Target, a DUF4325 domain-containing protein from Bacteroidota: MIHLKVKDVIGTNLAVSTENGEKVYKEIEKNLNQGETVILDFYDISLIITAFLNAAIGSLFRDQKYTTKFLNENVLLKNIDSSDTQLFIEVINRAKEYFANKDFIDKNNQDSIYGKD

Starting nanobody, numbered sequentially along its chain: QVQLVESGGGSVQAGGSLRLSCAASGSTKDISAYGWFRQAPGKEREGVAALWLLFGITYYANSVKGRFTVSLDNAKNTVYLQMNSLKPEDTALYYCAADKSTDTIFGTKSGYEYWGQGTQVTVSA

Structure prediction before any mutation:
Amino acid sequence: MIHLKVKDVIGTNLAVSTENGEKVYKEIEKNLNQGETVILDFYDISLIITAFLNAAIGSLFRDQKYTTKFLNENVLLKNIDSSDTQLFIEVINRAKEYFANKDFIDKNNQDSIYGKD
Amino acid sequence: QVQLVESGGGSVQAGGSLRLSCAASGSTKDISAYGWFRQAPGKEREGVAALWLLFGITYYANSVKGRFTVSLDNAKNTVYLQMNSLKPEDTALYYCAADKSTDTIFGTKSGYEYWGQGTQVTVSA
């Protein structure tokens, strides 16, 4: 089991960039690929926006690489402020739907999940 | 199909505690979220707490934040609502709900699909 503090991974308490979201995603992916379960801890993060969450969390649904069951058993999010909860739920649900539909229609097109407008 | 059975309701003095249970049975492996709702006489049903299985995300209505805790025993398919520091305003019929694809905290698009019968909580001054 690996405990990842978001603030430590991105070096700031502002979770506001796609670049920093990708750093978090890569840390999660690395540890999952090593057979570890991951706790992702949002302690002391003062601002979170969709661009960050799409890159960090939304990317877990890309290419159907992980089943929902696998993610449920191996990734836990901690210390999410109640004011941010709806944002997390919306980002997660949009990513699930987006990638479930995208694999056959949009494979060769640009992807907003990769940090583009 | 999913069946939900609440238990643990009762009468308690203000300041006391109760723990509600909601046992889920049937085709439960596809459940993505549980919610606790309540309805006082003459009022509309309101959301109290929610739990998403994916990533273990929880939410609480402002009126219960810090006093109520939602949790899940996945092995028993049972969700709990621990209610502390109870107030007369918490008096209501409490319902457990579950859904396979809730996309908002309290299921505003299609609502929660599965509902229990409710358990009464009464808090006396």
């Amino acid at each position: 089991m690996i405990h990842l503090k978001v603030k430590d991974v991105i070096g700031t308490n502002l979770a506001v960039s796609t670049e920093n979201g990708e750093k978090v995603y890569k840390e999660i992916e690395k540890n999952l690929n090593q057979g570890e379960t991951v706790i992702l801890d949002f302690y002391d993060i003062s601002l979170i926006i969709t661009a960050f969450l799409n890159a960090a969390i939304g990317s877990l649904f890309r290419d159907q690489k992980y089943t929902t069951k696998f993610l449920n058993e191996n990734v836990l999010l901690k210390n999410i402020d109640s004011s941010d909860t709806q944002l997390f739920i919306e980002v997660i649900n949009r990513a699930k739907e987006y990638f479930a539909n995208k694999d056959f229609i949009d494979k060769n097109n640009q992807d907003s999940i990769y940090g583009k407008d | 199909q999913v069946q939900l059975v609440e238990s643990g309701g009762g009468s308690v003095q203000a300041g006391g505690s109760l723990r509600l249970s909601c046992a889920a049975s049937g085709s439960t492996k596809d459940i993505s979220a549980y919610g606790w709702f309540r309805q006082a006489p003459g009022k509309e049903r309101e959301g109290v707490a929610a739990l998403w299985l994916l990533f273990g995300i929880t939410y609480y209505a402002n009126s219960v934040k810090g006093r109520f805790t939602v949790s899940l025993d996945n092995a028993k398919n049972t969700v709990y609502l621990q209610m502390n520091s109870l107030k007369p305003e918490d008096t209501a019929l409490y319902y457990c709900a579950a859904d396979k694809s809730t996309d908002t905290i309290f299921g505003t698009k299609s609502g929660y699909e599965y509902w229990g019968q409710g358990t009464q909580v009464t808090v006396s001054a």

All structures and binding effects described here were computed rather than measured.

## Round 1: binder Tyr59

Leucine in place of Tyr59 made predicted binding much weaker. This CDR2 tyrosine had only grazed the target's Ser82 and Thr85, yet with leucine the binder could not be placed reliably. Such light contacts did not explain so large a loss.

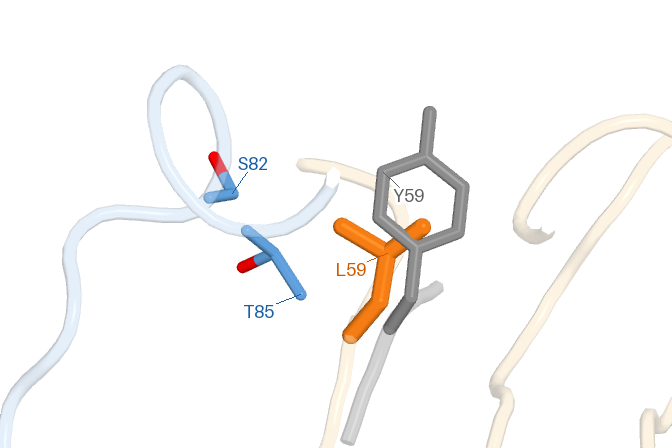
Leucine (orange) in place of Tyr59 (gray), with target Ser82 and Thr85 (blue). Dashes in these pictures mark polar contacts in a single prediction; the text goes by what most predictions agree on, which may be fewer bonds.

## Round 2: binder Thr104

Introduced into the working design, phenylalanine in place of Thr104 produced a large predicted loss in binding. The threonine, in CDR3, had brushed the target's Gln86 and Ile89, whereas the variant had no dependable binding mode. A bulky ring may have been hard to accommodate beside that helix.

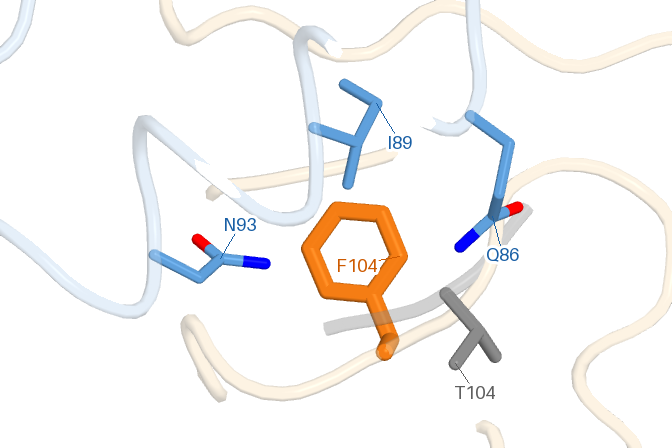
Phenylalanine in place of Thr104, overlaid on the earlier pose, with target Gln86, Ile89 and Asn93.

## Round 3: binder Thr102

Edited to carry asparagine in place of Thr102, the binder was expected to bind about as strongly. Both residues made a backbone hydrogen bond to the target's Asn93, a bond that need not depend on the side chain. Asparagine also rested against Asn93, but the binder's Leu54 lost touch with target Leu71. Threonine stayed.

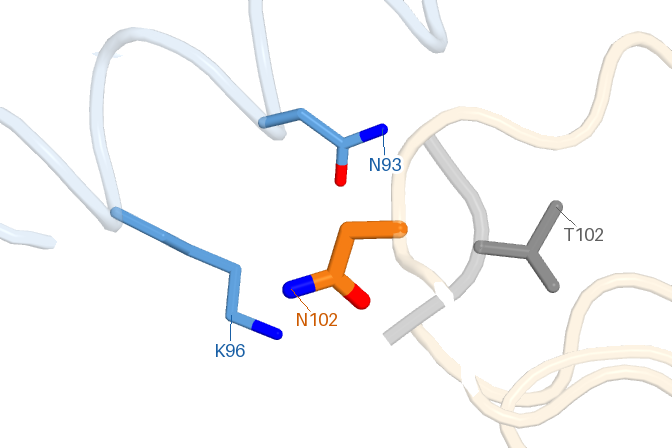
Asparagine in place of Thr102, with target Asn93 and Lys96.

## Round 4: binder Phe55

The predicted outcome of tryptophan in place of Phe55 was a large loss. This CDR2 phenylalanine had nestled among the target's Ile57, Leu60, Phe61, Leu71, Val75, Leu77 and Ile92, with a backbone-to-backbone hydrogen bond to Leu77. Tryptophan left the complex unresolved, probably because its double ring was too large for this hydrophobic pocket.

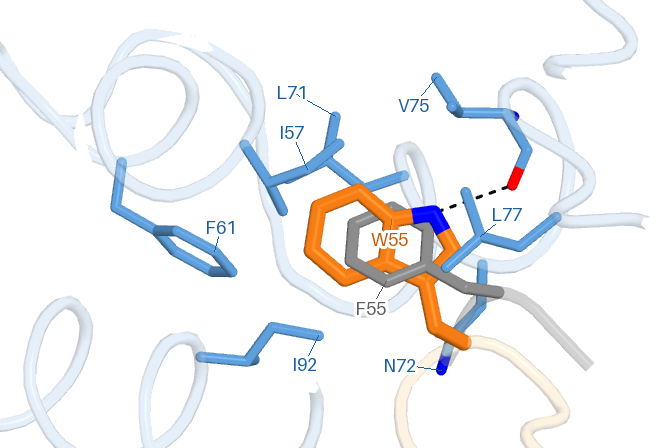
Tryptophan in place of Phe55, with target residues including Phe61, Leu71, Leu77 and Ile92.

## Round 5: binder Phe55

Tyrosine in place of Phe55 made modelled binding far weaker. Where phenylalanine had sat in the pocket, tyrosine gave no trustworthy arrangement. It added only a hydroxyl, but burying a polar group among nonpolar side chains is costly, and space may also have been short.

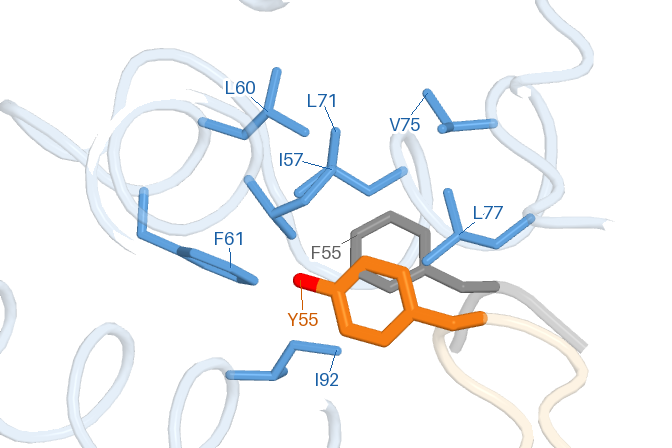
Tyrosine in place of Phe55, overlaid on the earlier pose, with target residues including Phe61, Leu71 and Leu77.

## Round 6: binder Thr58

Introduced into the working design, glutamate in place of Thr58 produced a predicted gain in binding. At this CDR2 position, threonine had just reached the target's Thr85, while glutamate also lightly touched Lys78 and Ile80. Bringing a negative charge near the lysine plausibly helped. Glu58 was carried forward in the working design.

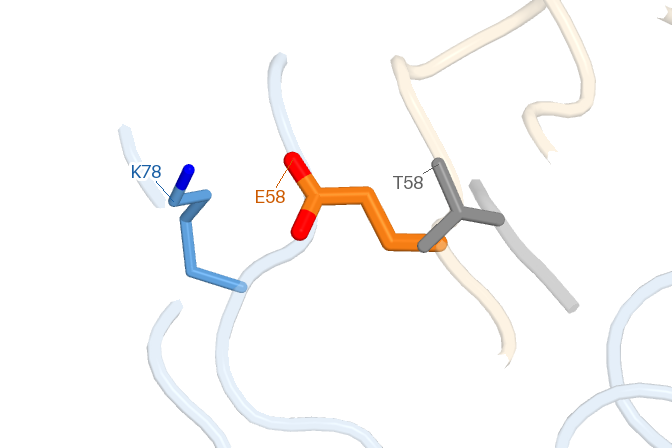
Glutamate in place of Thr58, with target Lys78.

## Round 7: binder Ile105

With leucine in place of Ile105, the binder was predicted to bind about as strongly as before. Neither side chain at this CDR3 position kept a persistent contact with the target, so exchanging such similar residues presumably mattered little. Isoleucine was retained.

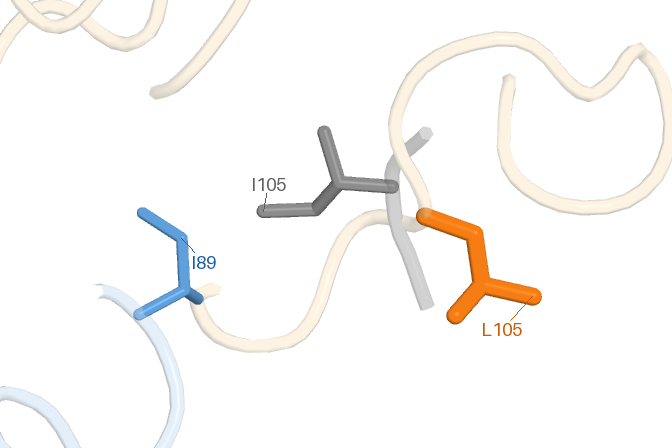
Leucine in place of Ile105, with target Ile89.

## Round 8: binder Phe55

The computed outcome of valine in place of Phe55 was a severe loss. Phenylalanine's pocket contacts gave way to an uncertain placement of the binder. Valine is hydrophobic but short, and probably left much of the pocket empty.

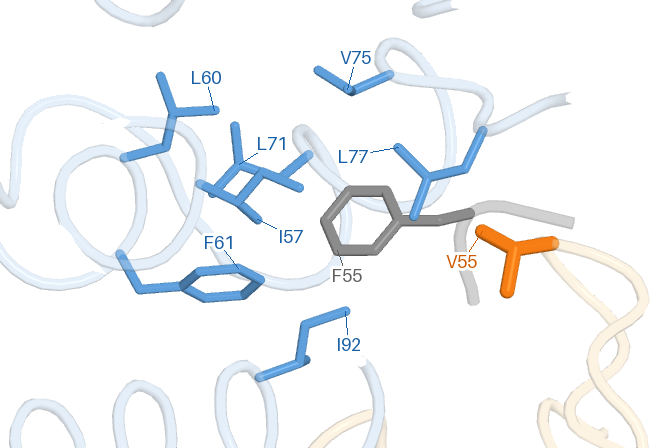
Valine in place of Phe55, with target residues including Phe61, Leu71, Val75 and Leu77.

## Round 9: binder Thr104

Phenylalanine in place of Thr104, now alongside Glu58, made predicted binding weaker. Threonine had no lasting target contact in this design, and the ring only skimmed the target's Gln86, Ile89 and Asn93. The extra bulk apparently found no pocket, though these contacts did not establish why it hurt.

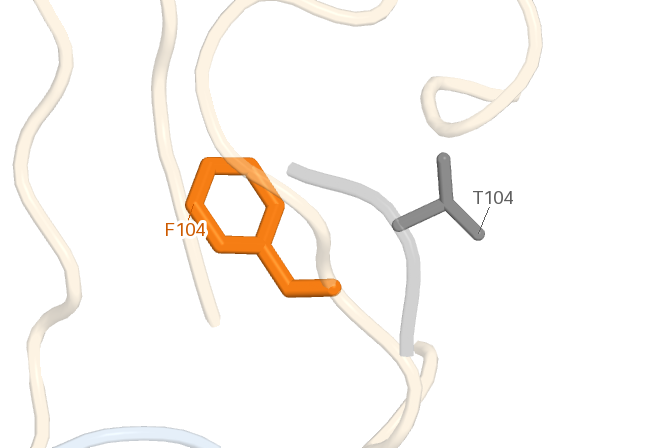
Phenylalanine in place of Thr104, with no target residue close enough to draw.

## Round 10: binder Trp52

Introduced into the working design, histidine in place of Trp52 produced a loss in computed binding. This CDR2 tryptophan had lain across the target's Ile89, Ile92 and Asn93, of which histidine retained only Ile89. The smaller, more polar ring likely covered the helix less well, and a new contact between binder Ile105 and target Gln86 did not compensate.

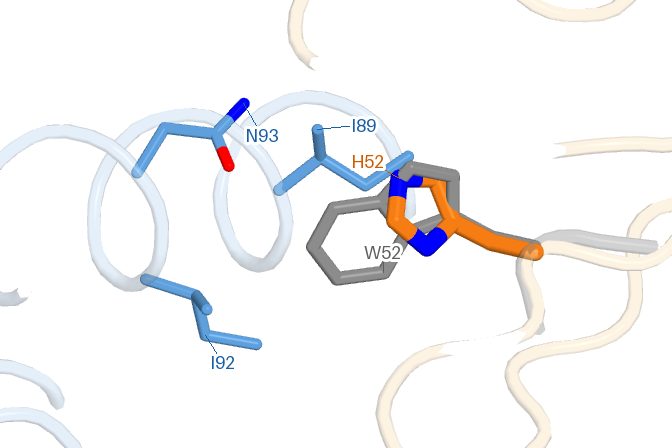
Histidine in place of Trp52, with target Ile89, Ile92 and Asn93.

## Round 11: binder Thr108

Given leucine in place of Thr108, the binder was expected to bind far less strongly. The CDR3 threonine had made no regular contact with the target, yet the variant could not be positioned with any certainty. Contacts offered no explanation, though the loop's own shape may have been disturbed.

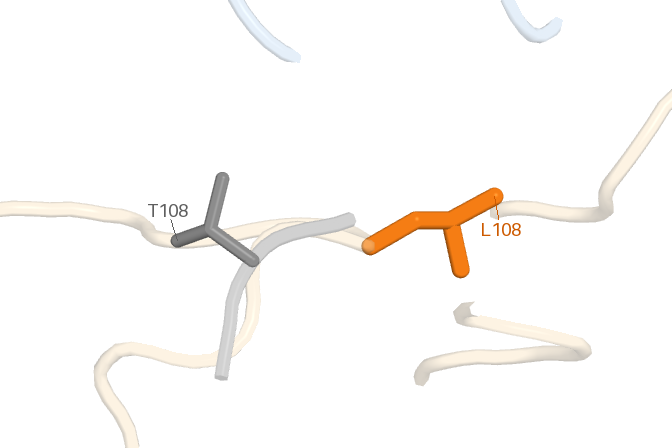
Leucine in place of Thr108, overlaid on the earlier pose, with no target residue close enough to draw.

## Round 12: binder Phe55

The predicted outcome of tyrosine in place of Phe55, this time with Glu58 present, was again a large loss. No reliable fit replaced phenylalanine's pocket contacts and its backbone bond to target Leu77. The earlier gain evidently could not offset the hydroxyl.

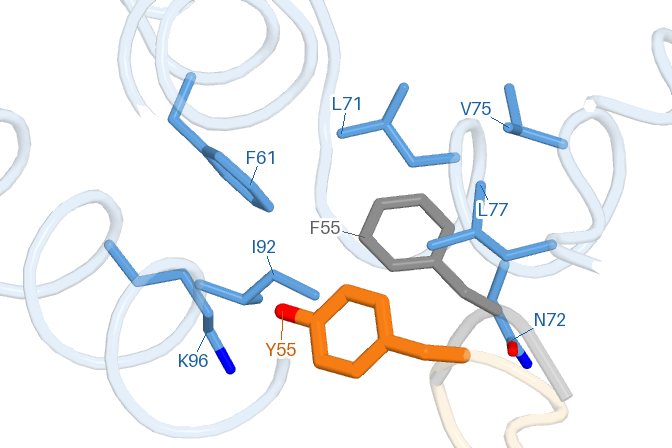
Tyrosine in place of Phe55, overlaid on the earlier pose, with target residues including Phe61, Asn72 and Leu77.

## Round 13: binder Leu54

Lysine in place of Leu54 made modelled binding much weaker. The CDR2 leucine had leaned against the target's Thr68 and Asn72, while the lysine variant had no convincing binding mode. A positive charge was probably unwelcome beside the hydrophobic pocket and near the target's own Lys96.

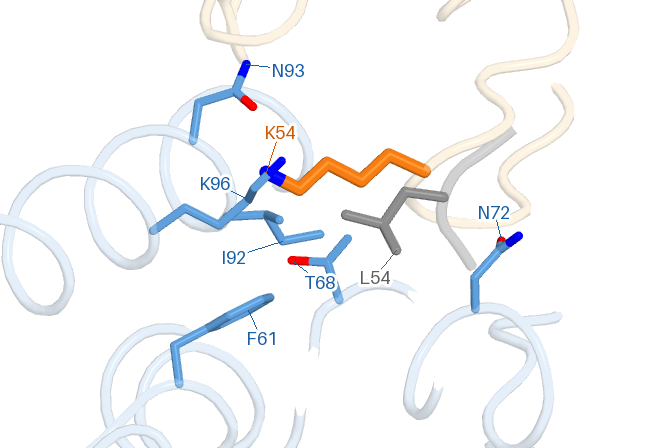
Lysine in place of Leu54, overlaid on the earlier pose, with target residues including Thr68, Asn72 and Lys96.

## Round 14: binder Phe106

Introduced into the working design, tyrosine in place of Phe106 produced a predicted loss in binding. The CDR3 phenylalanine had pressed against the target's Thr85 and Ile89, but tyrosine held no consistent contact. Its hydroxyl may have suited that largely nonpolar patch poorly.

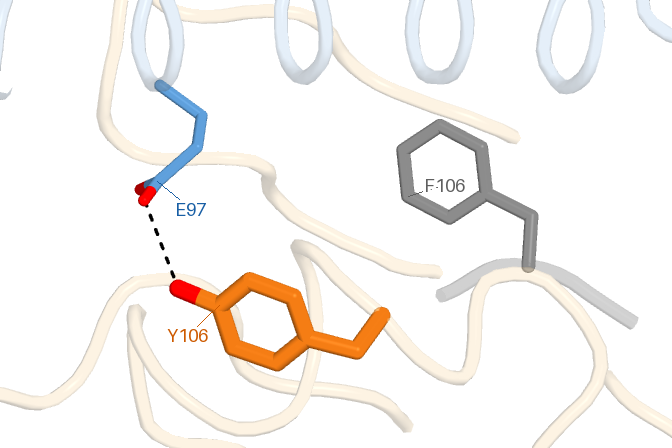
Tyrosine in place of Phe106, with the old binder overlaid on the new pose and target Glu97 drawn.

## Round 15: binder Tyr59

With phenylalanine in place of Tyr59, the binder was predicted to bind far less strongly. Both rings lay against the target's Ser82, but contacts shifted elsewhere. The binder's Trp52 lost target Ile92, its Ile57 lost target Thr85, and its Leu54 traded target Thr68 for Ile92. Since leucine had also fared badly here, the tyrosine hydroxyl may have helped to seat CDR2.

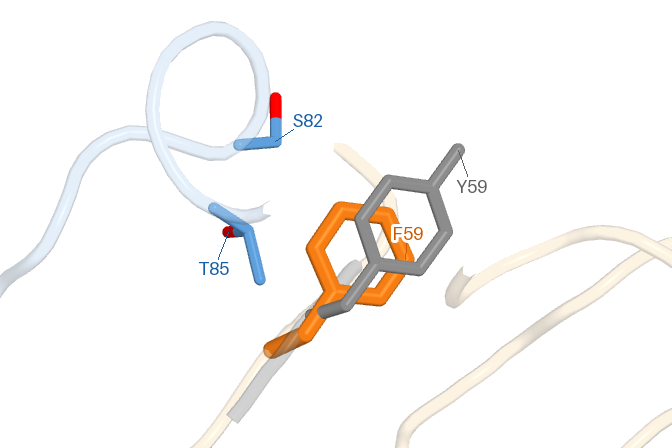
Phenylalanine in place of Tyr59, with target Ser82 and Thr85.

## Round 16: binder Phe55

The modelled outcome of isoleucine in place of Phe55 was a large loss. Phenylalanine's contacts again gave way to an ill-defined complex. Taken with valine, tyrosine and tryptophan, this suggested that the pocket required a flat, nonpolar ring of a particular size.

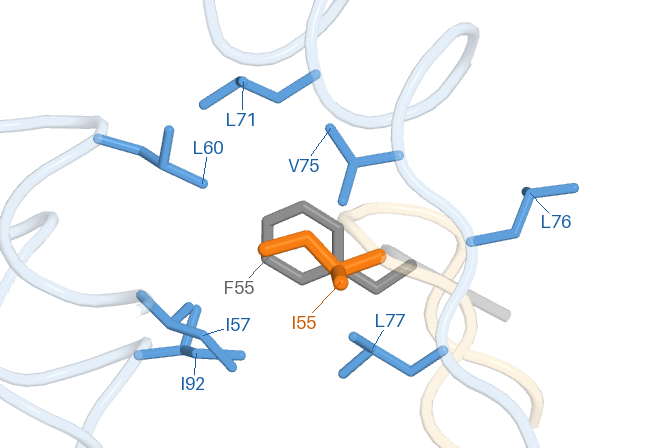
Isoleucine in place of Phe55, with target residues including Leu71, Val75, Leu77 and Ile92.

## Round 17: binder Leu54

Phenylalanine in place of Leu54 made predicted binding stronger. It kept leucine's contacts with the target's Thr68 and Asn72 and extended to Phe61, Ile92 and Lys96. The neighboring binder residue, Phe55, also gained a backbone hydrogen bond to Asn72. A broad, uncharged ring probably covered the pocket's rim better than leucine or lysine. Phe54 joined Glu58 in the working design.

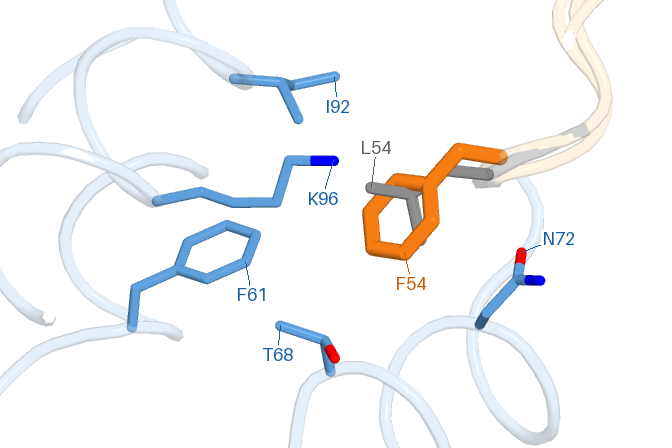
Phenylalanine in place of Leu54, with target Phe61, Thr68, Asn72, Ile92 and Lys96.

## Round 18: binder Thr104

Introduced into the updated working design, phenylalanine in place of Thr104 produced a large loss in expected binding. Threonine had lightly met the target's Gln86 and Ile89, and the ring settled more firmly against Ile89. That contact did not explain the loss, but it showed that closer packing at one position need not improve the whole complex.

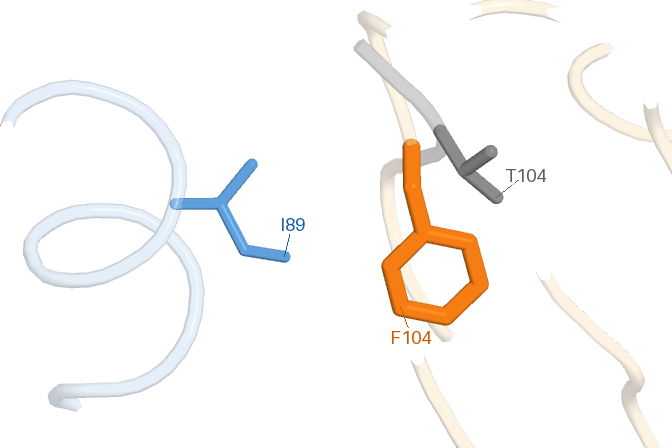
Phenylalanine in place of Thr104, with target Ile89.

## What the predictions favored

The best design combined Phe54 and Glu58, and was predicted to bind far better than the starting nanobody, with a confidently modelled interface: QVQLVESGGGSVQAGGSLRLSCAASGSTKDISAYGWFRQAPGKEREGVAALWLFFGIEYYANSVKGRFTVSLDNAKNTVYLQMNSLKPEDTALYYCAADKSTDTIFGTKSGYEYWGQGTQVTVSA

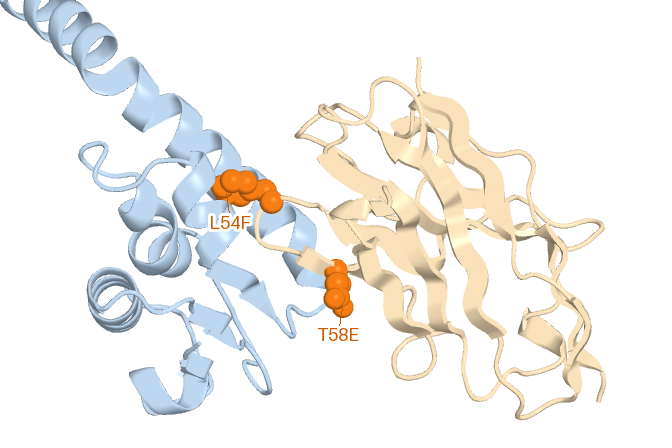
The final complex, with the target pale blue, the binder pale orange and the substituted side chains as orange spheres.

The predictions favored an interface centered on CDR2. The binder's Phe55 occupied the pocket formed by target Phe61, Leu71, Val75, Leu77 and Ile92, with backbone hydrogen bonds to Asn72 and Leu77. Its Phe54 covered the rim, and its Ile57 lay against target Leu77, Ile80 and Thr85. The target helix bearing Ile89 was best met by the binder's large hydrophobic Trp52 and Phe106.

Polar contacts bordered this core. In the final model, the binder's Glu58 formed a salt bridge with target Lys78, and its framework Lys65 formed one with Asp81. Binder Tyr59 and the backbone of Tyr60 engaged target Ser82, while binder Thr102 and Asp103 hydrogen-bonded to Asn93.

On the binder, the predictions therefore favored phenylalanine at 54, 55 and 106, tryptophan at 52, an acidic side chain at 58 and tyrosine at 59, and they tolerated conservative substitutions at 102 and 105. They argued against a larger, smaller or more polar residue at 55, a positive charge at 54, more polar rings at 52 or 106, removing the hydroxyl at 59, and bulky hydrophobic replacements for the threonines at 104 and 108.